# Fitting a nanobody to a cold-shock protein

The target is a cold-shock protein from Pseudomonadota, possibly one domain of a longer chain. Proteins of this family typically bind single-stranded nucleic acids.

Target sequence: MFAGIEPEPVIEEEPVDQQPQSDKPVGANNGVVKWFSTDKGYGFIQDDDGSEVFVHFRSIVGEGRRILREGQNVTFDVVTSDKGPQADNVRGA

Starting nanobody: EVQLVESGGGLVQAGESLRLSCAASGSVASFYGSGWYRQPPGKQREGVAAIFGDIFTLYAESVKGRFAISKANAKNTVYLQMNSLRPEDTAVYYCKVDTSGDDYWGQGTQVTVSS

Modelled complex:
């Protein structure tokens, strides 16, 4: 049990029926998924600008199973916090 | 298989600092995440700090601002810098790593903080 140190999305969690699907415009960043663990629900995106950005499954836009695959092209926004840069509004490209 | 060896524990006075080290037999650059957990006397094991990839860090609220996790990929080592130690930080501290395969735990190092 990993209380207090498991990754969480940058945005507050909302009930599934209240999550906005796609009100935001397509993110300005492009990248390629470096790896994503379906068991743990997180991974990293290699941004085209050379940086690496953490992604949590709840930040993936879409219906159904929120997963990414290694090598998948994505668009996203970057949110910066004291934890480090994190992806939001993540979509397959 | 990954083996983890913690070191750096000991007995210190409140307000002092310690740095824990976790030497790994595998490449720490390839781990999905690395972290420190602790088990206070008579309590359940609890998370302390984690680093995911090279840069994304999480801390338990009780240690934020006092502890800092880091890793040195060239040395295959994960560190926990513990500053401003308090008696309630007394625990056995364990290193844990998450890989693309299994997760691995160290055997622990005792930290005792006296007032």
């Amino acid at each position: 049990m990993f209380a207090g140190i498991e990754p969480e999305p940058v945005i507050e969690e909302e009930p599934v029926d209240q999550q906005p699907q796609s009100d935001k415009p397509v993110g300005a960043n492009n990248g390629v998924v470096k790896w994503f663990s379906t068991d743990k629900g997180y991974g990293f995106i290699q941004d085209d600008d050379g940086s690496e950005v953490f992604v949590h499954f709840r930040s993936i836009v879409g219906e159904g199973r929120r997963i990414l695959r290694e090598g998948q092209n994505v668009t996203f926004d970057v949110v910066t916090s004291d934890k480090g840069p994190q992806a939001d509004n993540v979509r397959g490209a | 298989e990954v083996q983890l060896v913690e070191s750096g524990g000991g007995l210190v006075q409140a307000g002092e600092s310690l740095r824990l080290s976790c030497a790994a037999s595998g490449s720490v650059a390839s781990f999905y995440g690395s972290g420190w957990y602790r088990q206070p006397p008579g309590k359940q094991r609890e998370g302390v700090a984690a680093i995911f990839g090279d840069i994304f860090t999480l801390y338990a609220e009780s240690v934020k601002g006092r502890f800092a996790i880091s890793k040195a990929n060239a040395k295959n080592t994960v560190y926990l810098q513990m500053n401003s130690l308090r008696p309630e930080d007394t625990a056995v501290y364990y290193c844990k790593v998450d890989t693309s395969g299994d997760d691995y735990w160290g055997q622990g190092t005792q930290v005792t903080v006296s007032s």

The site spans target strands bearing Trp35, Tyr42, Phe44 and Phe54, along with the N-terminal segment and the loops holding Lys40 and Lys83. Residues are numbered sequentially along each chain, without an antibody numbering scheme.

Every structure and outcome here comes from computation, and no affinity is measured. Each mutant is built on and compared with the incumbent, the best design up to that point. All edits are to the nanobody.

## 1. What do Leu58Glu, Asp98Ala and Asp103Trp do together?

In CDR2, Leu58 rests against the target's Ile5, Glu6, Pro7 and Lys83. In CDR3, Asp98 and Asp103 form salt bridges with the target's Lys40.

Predicted binding is sharply reduced, and the mutant cannot be placed reliably. Removing both acidic partners of Lys40 is a plausible cause, though the edits cannot be separated.

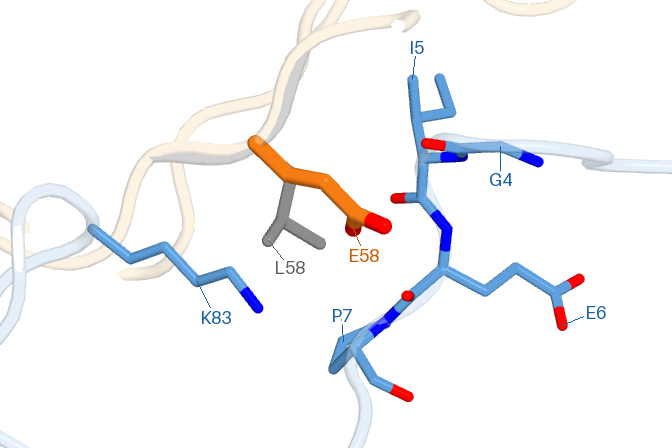
Leu58Glu, overlaid on the earlier design's pose near target Ile5, Pro7 and Lys83, with the old side chain gray, the new one orange and target residues blue. Throughout, dashed lines are the polar contacts of just the one model drawn; the text follows the consensus of the predictions, so the two can differ.

## 2. How does Phe52Trp fare?

Phe52, in CDR2, lies against the target's Pro7, Tyr42 and Phe44.

The mutant underperforms in silico, with no dependable binding geometry. Tryptophan's double ring may fit this aromatic patch less well than a single ring.

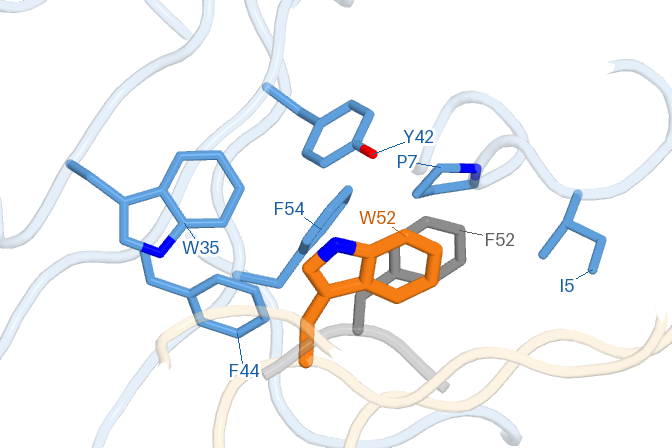
Phe52Trp beside target Pro7, Tyr42, Phe44 and Phe54.

## 3. What follows from Gly33Thr and Ile55Tyr?

Gly33, in CDR1, only grazes the target's Tyr42, while Ile55, in CDR2, contacts its Pro85.

The pair is expected to hurt, and the modelled complex is uncertain. Both edits add bulk, so either could crowd the interface.

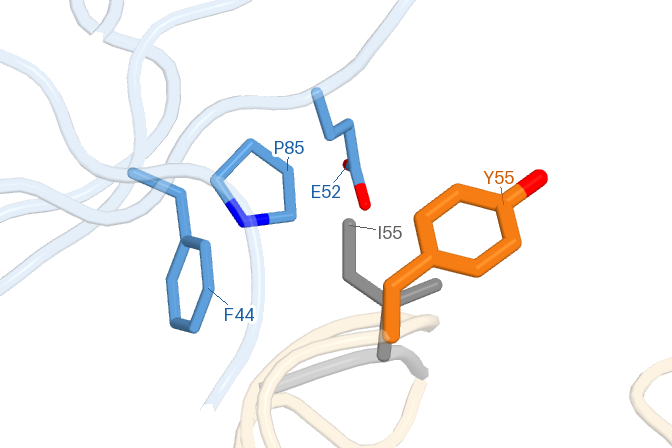
Ile55Tyr near target Phe44, Glu52 and Pro85.

## 4. What about Ala50Ile, Leu58Ile and Asp103Glu?

Ala50, in CDR2, brushes the target's Ile5. Leu58 lies along that same N-terminal segment, and Asp103 pairs with the target's Lys40.

The predicted effect is negative, and no trustworthy pose emerges. Charges are preserved, which suggests a problem of shape without locating it.

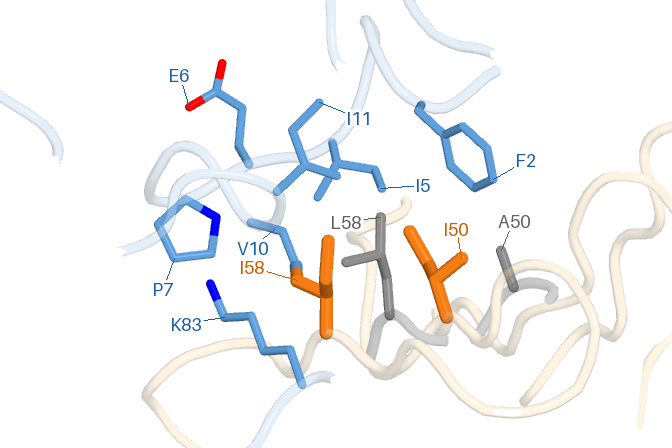
Leu58Ile and Ala50Ile near target Phe2, Ile5, Pro7 and Lys83.

## 5. How do Gly33Ala, Phe52Tyr and Leu58Asp combine?

Gly33 makes little contact, Phe52 meets the target's Pro7, Tyr42 and Phe44, and Leu58 touches both its N-terminal segment and Lys83.

Predicted binding is improved, and this mutant becomes the incumbent. Ala33 reaches the target's Phe2. Tyr52 keeps the old contacts, adds the target's Phe54 and hydrogen-bonds to the backbone of its Ile5. Asp58 still touches Ile5 and forms a salt bridge with Lys83. A methyl, a hydroxyl and a negative charge each find a suitable partner, so any could contribute.

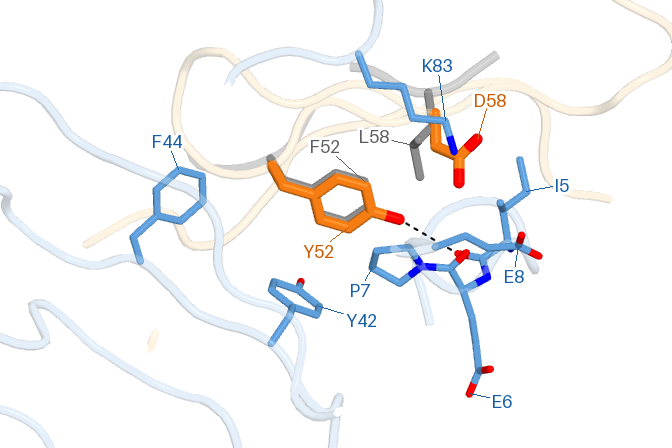
Phe52Tyr and Leu58Asp with target Ile5, Pro7, Tyr42, Phe44 and Lys83.

## 6. What comes of Phe56Leu and Tyr59Trp?

Within CDR2, Phe56 sits among the target's Pro7, Phe54, Lys83, Gly84 and Gln86, while Tyr59 skims its Ile5.

Predicted binding is essentially unchanged, so the incumbent stays. Leu56 keeps the same neighbors, and Trp59 reaches the target's Asp82 and Lys83. Position 56 may simply need a hydrophobic group, although the edits could also offset each other.

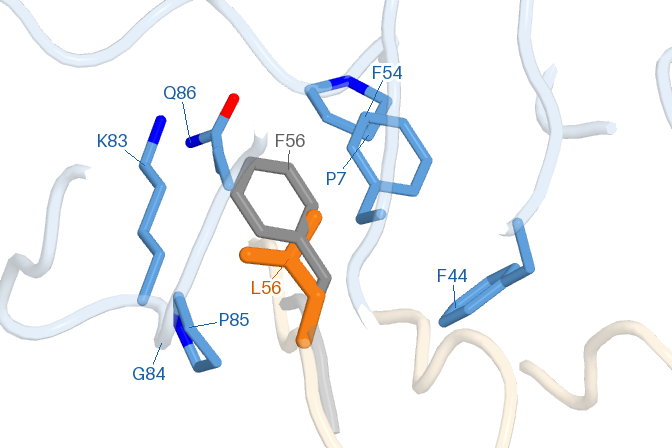
Phe56Leu among target Pro7, Phe54, Lys83, Gly84 and Gln86.

## 7. What does Asp98Glu do?

Asp98 touches the target's Phe2 and forms a salt bridge with its Lys40.

This edit is expected to enhance affinity and is carried forward. Glu98 still touches both residues, but trades the salt bridge for hydrogen bonds to the target's Tyr42 and Met1 backbone. The extra methylene probably brings these partners within reach. Elsewhere, Tyr52 loses its hydrogen bond, and Ile55 shifts from the target's Pro85 to its Glu52.

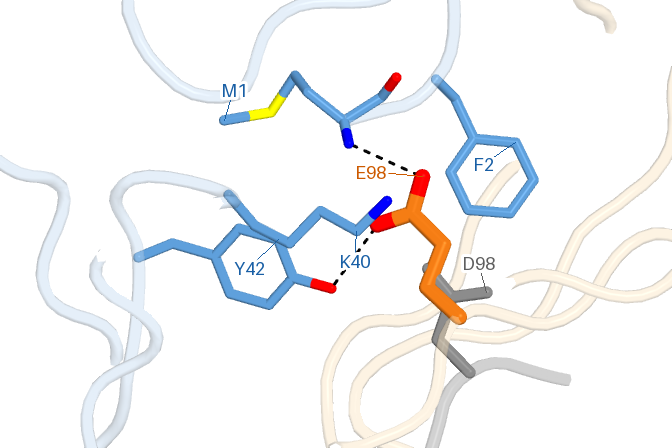
Asp98Glu with target Met1, Phe2, Lys40 and Tyr42.

## 8. And Glu98Ile?

Glu98 contacts the target's Met1, Phe2 and Lys40, with hydrogen bonds to Met1 and Tyr42.

The predicted effect is strongly negative. Ile98 retains only the Lys40 contact, and the nanobody's Tyr32 loses touch with the target's Tyr42. Isoleucine's side chain offers neither charge nor hydrogen bonds, so this spot appears to favor a carboxylate.

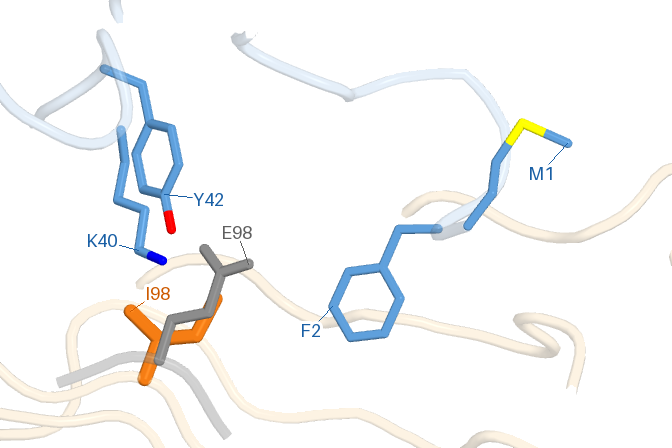
Glu98Ile beside target Met1, Phe2, Lys40 and Tyr42.

## 9. What happens with Thr57Arg, Asp58Asn and Glu98Ile?

Thr57, in CDR2, shares a backbone-to-backbone hydrogen bond with the target's Lys83, and Asp58 pairs with that lysine's charge. Glu98 links the target's Met1 and Tyr42.

The mutant underperforms badly in silico, leaving its placement unresolved. Glu98Ile could account for this, given its effect alone. Removing an acid and adding a positive charge near Lys83 may compound the loss.

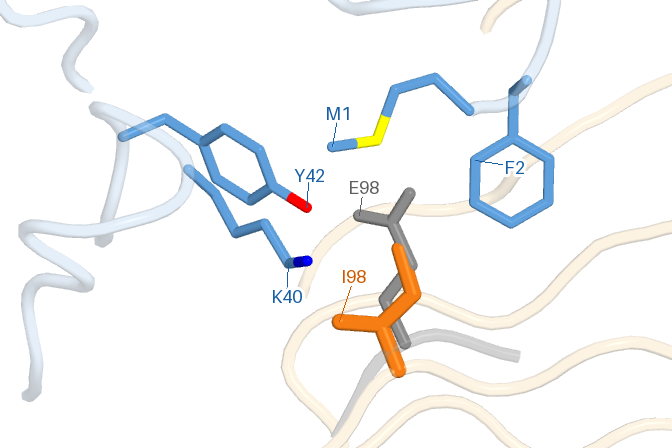
Glu98Ile, one of this mutant's edits, near target Met1, Phe2, Lys40 and Tyr42.

## 10. Where do Ala29Pro and Asp58Glu lead?

Ala29, in CDR1, has no consistent partner on the target. Asp58 touches the target's Ile5 and forms a salt bridge with Lys83.

Together they are expected to reduce affinity. Pro29 also makes no lasting contact, while Glu58 keeps the salt bridge and adds the target's Pro7. These contacts do not explain the decline. Proline might distort CDR1, or the longer acid might fit less comfortably.

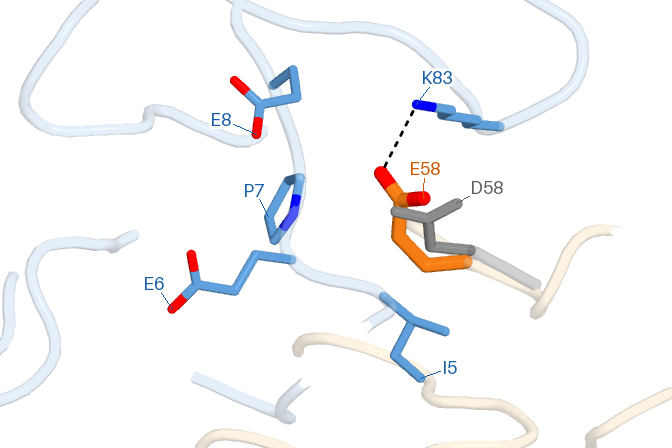
Asp58Glu near target Ile5, Pro7 and Lys83.

## 11. How does Tyr52Trp compare?

Tyr52 now contacts the target's Met1, Pro7, Tyr42, Phe44 and Phe54.

Predicted binding is reduced. Trp52 keeps most of those neighbors and exchanges Met1 for Ile5, so the contacts offer no obvious cause. Tryptophan has now trailed both phenylalanine and tyrosine here, suggesting a preference for the smaller ring.

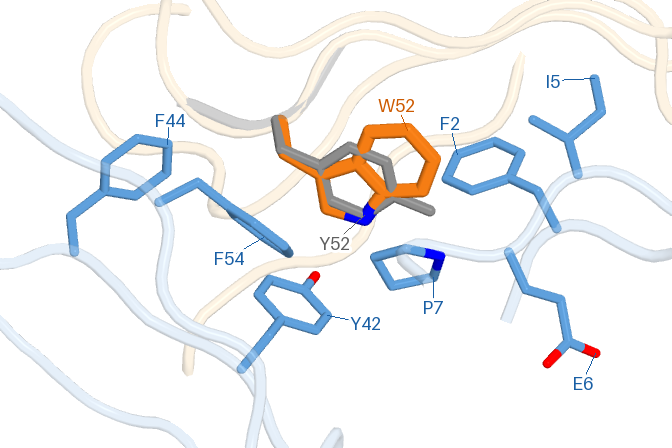
Tyr52Trp with target Ile5, Pro7, Tyr42, Phe44 and Phe54.

## 12. What is the effect of Ile55Phe?

Ile55 nestles against the target's Phe44 and Glu52.

The swap is expected to hurt. Phe55 loses both contacts and makes only glancing contact with the target's Lys83. A rigid ring may not fit where the compact, branched chain does, which is also consistent with the earlier Ile55Tyr mutant.

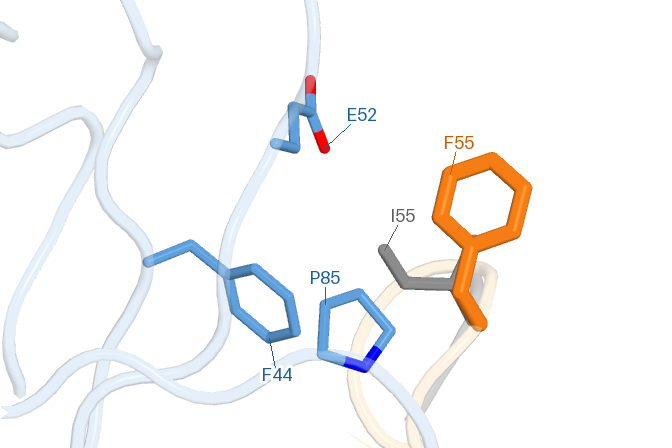
Ile55Phe near target Phe44, Glu52 and Pro85.

## 13. What does Tyr32Ala change?

Tyr32, in CDR1, leans on the target's Trp35, Ser37 and Tyr42.

Predicted binding is greatly reduced, and no convincing complex forms in the model. A methyl group probably cannot replace a ring against these aromatic side chains.

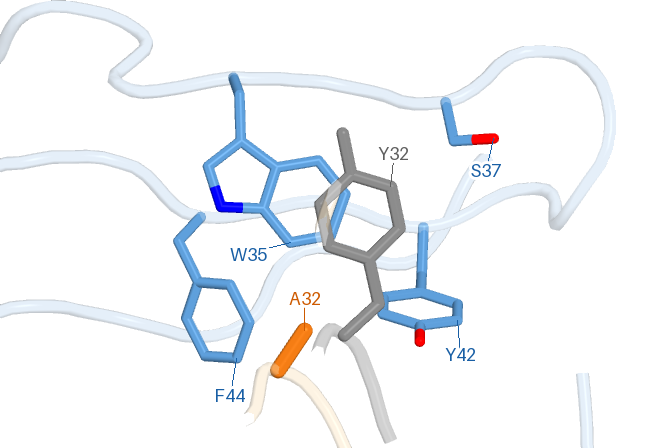
Tyr32Ala beside target Trp35, Ser37, Tyr42 and Phe44.

## 14. How do Phe56Leu, Thr57Asp and Asp58Glu play out?

All these positions meet the target's Lys83: Phe56 by contact, Thr57 through its backbone and Asp58 by a salt bridge. Phe56 also covers the target's Phe54 and Gly84 to Gln86.

The combination is expected to reduce affinity severely, and the pose is indeterminate. Leu56 appeared in a neutral mutant and Glu58 in a weaker one, while Asp57 is new. Changing consecutive residues may unsettle CDR2, but no single edit can be blamed.

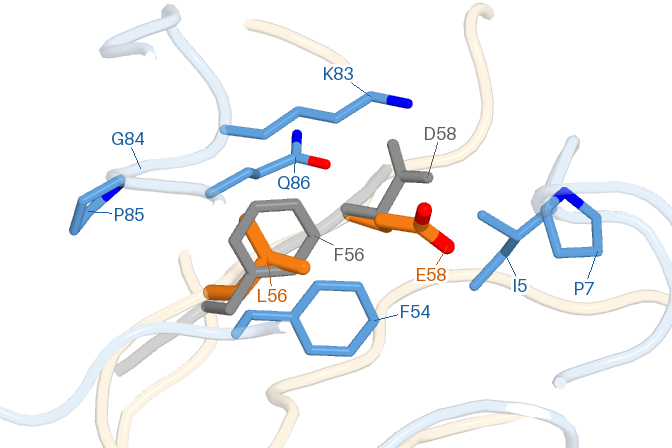
Phe56Leu and Asp58Glu with target Ile5, Phe54, Lys83 and Gln86.

## 15. What results from Tyr32His and Thr57Phe?

Tyr32 contacts the target's Trp35, Ser37 and Tyr42, and the Thr57 backbone bonds to its Lys83.

This mutant outperforms the incumbent in silico and replaces it. His32 keeps a ring against Trp35 and Tyr42 but leaves Ser37. Phe57 preserves the backbone bond. The nanobody's Lys96 also comes near the target's Lys40, a potentially repulsive pairing. The contacts do not explain the gain, and neither edit can be credited alone.

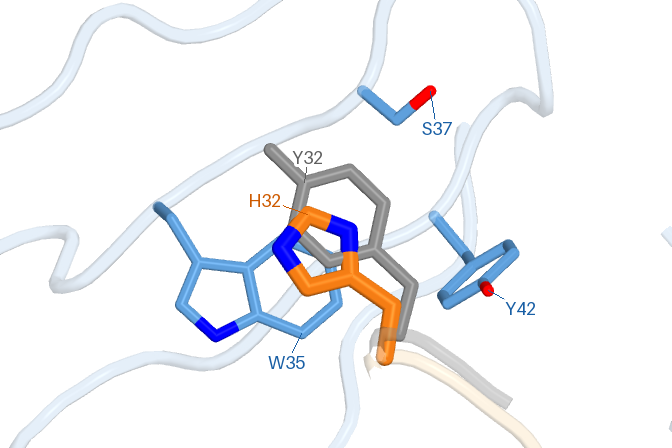
Tyr32His with target Trp35, Ser37 and Tyr42.

## 16. What does Phe31Ile do?

Phe31, in CDR1, has no persistent contact with the target.

The predicted effect is negligible, and the edit is not kept. Ile31 likewise stays clear of the target, which probably explains the indifference.

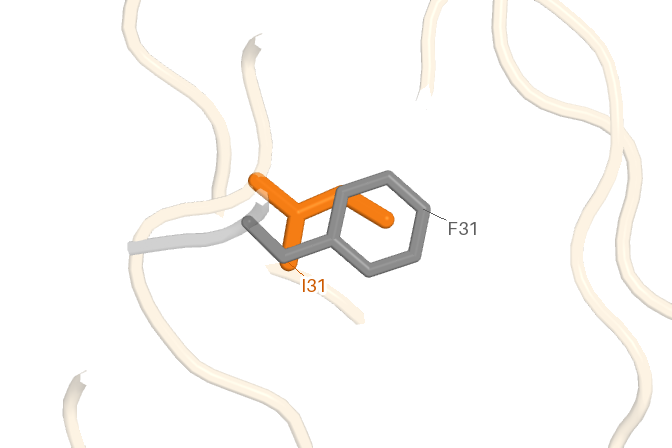
Phe31Ile, with no target residue close enough to be drawn.

## What this target wants

The best design is mutant 15, carrying Tyr32His, Gly33Ala, Phe52Tyr, Thr57Phe, Leu58Asp and Asp98Glu. Its predicted binding is much improved over the start, though confidence in the modelled interface is moderate.

Final nanobody: EVQLVESGGGLVQAGESLRLSCAASGSVASFHASGWYRQPPGKQREGVAAIYGDIFFDYAESVKGRFAISKANAKNTVYLQMNSLRPEDTAVYYCKVETSGDDYWGQGTQVTVSS

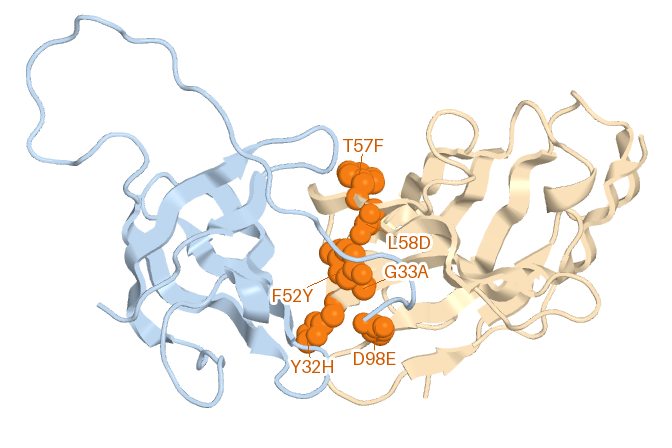
The final complex, with the target pale blue, the nanobody pale orange and side chains that differ from the start as orange spheres.

The predictions favor single rings against the target's aromatic face: histidine or tyrosine at nanobody position 32, facing Trp35 and Tyr42, and tyrosine or phenylalanine at 52, facing Tyr42 and Phe44. They also favor isoleucine at 55 and a hydrophobic residue at 56, beside the target's Phe54.

Acids supply the polar contacts. Glutamate is the preferred residue tried at 98, where it reaches the target's Met1 backbone and Tyr42. Asp58 and Asp103 pair with the target's Lys83 and Lys40, respectively, though neither is tested alone. Position 57 binds Lys83 through its backbone, with either threonine or phenylalanine.

The predictions argue against alanine at 32, tryptophan at 52, an aromatic ring at 55 and isoleucine at 98. Charged residues at 57 also deserve caution, although they appear only alongside other edits.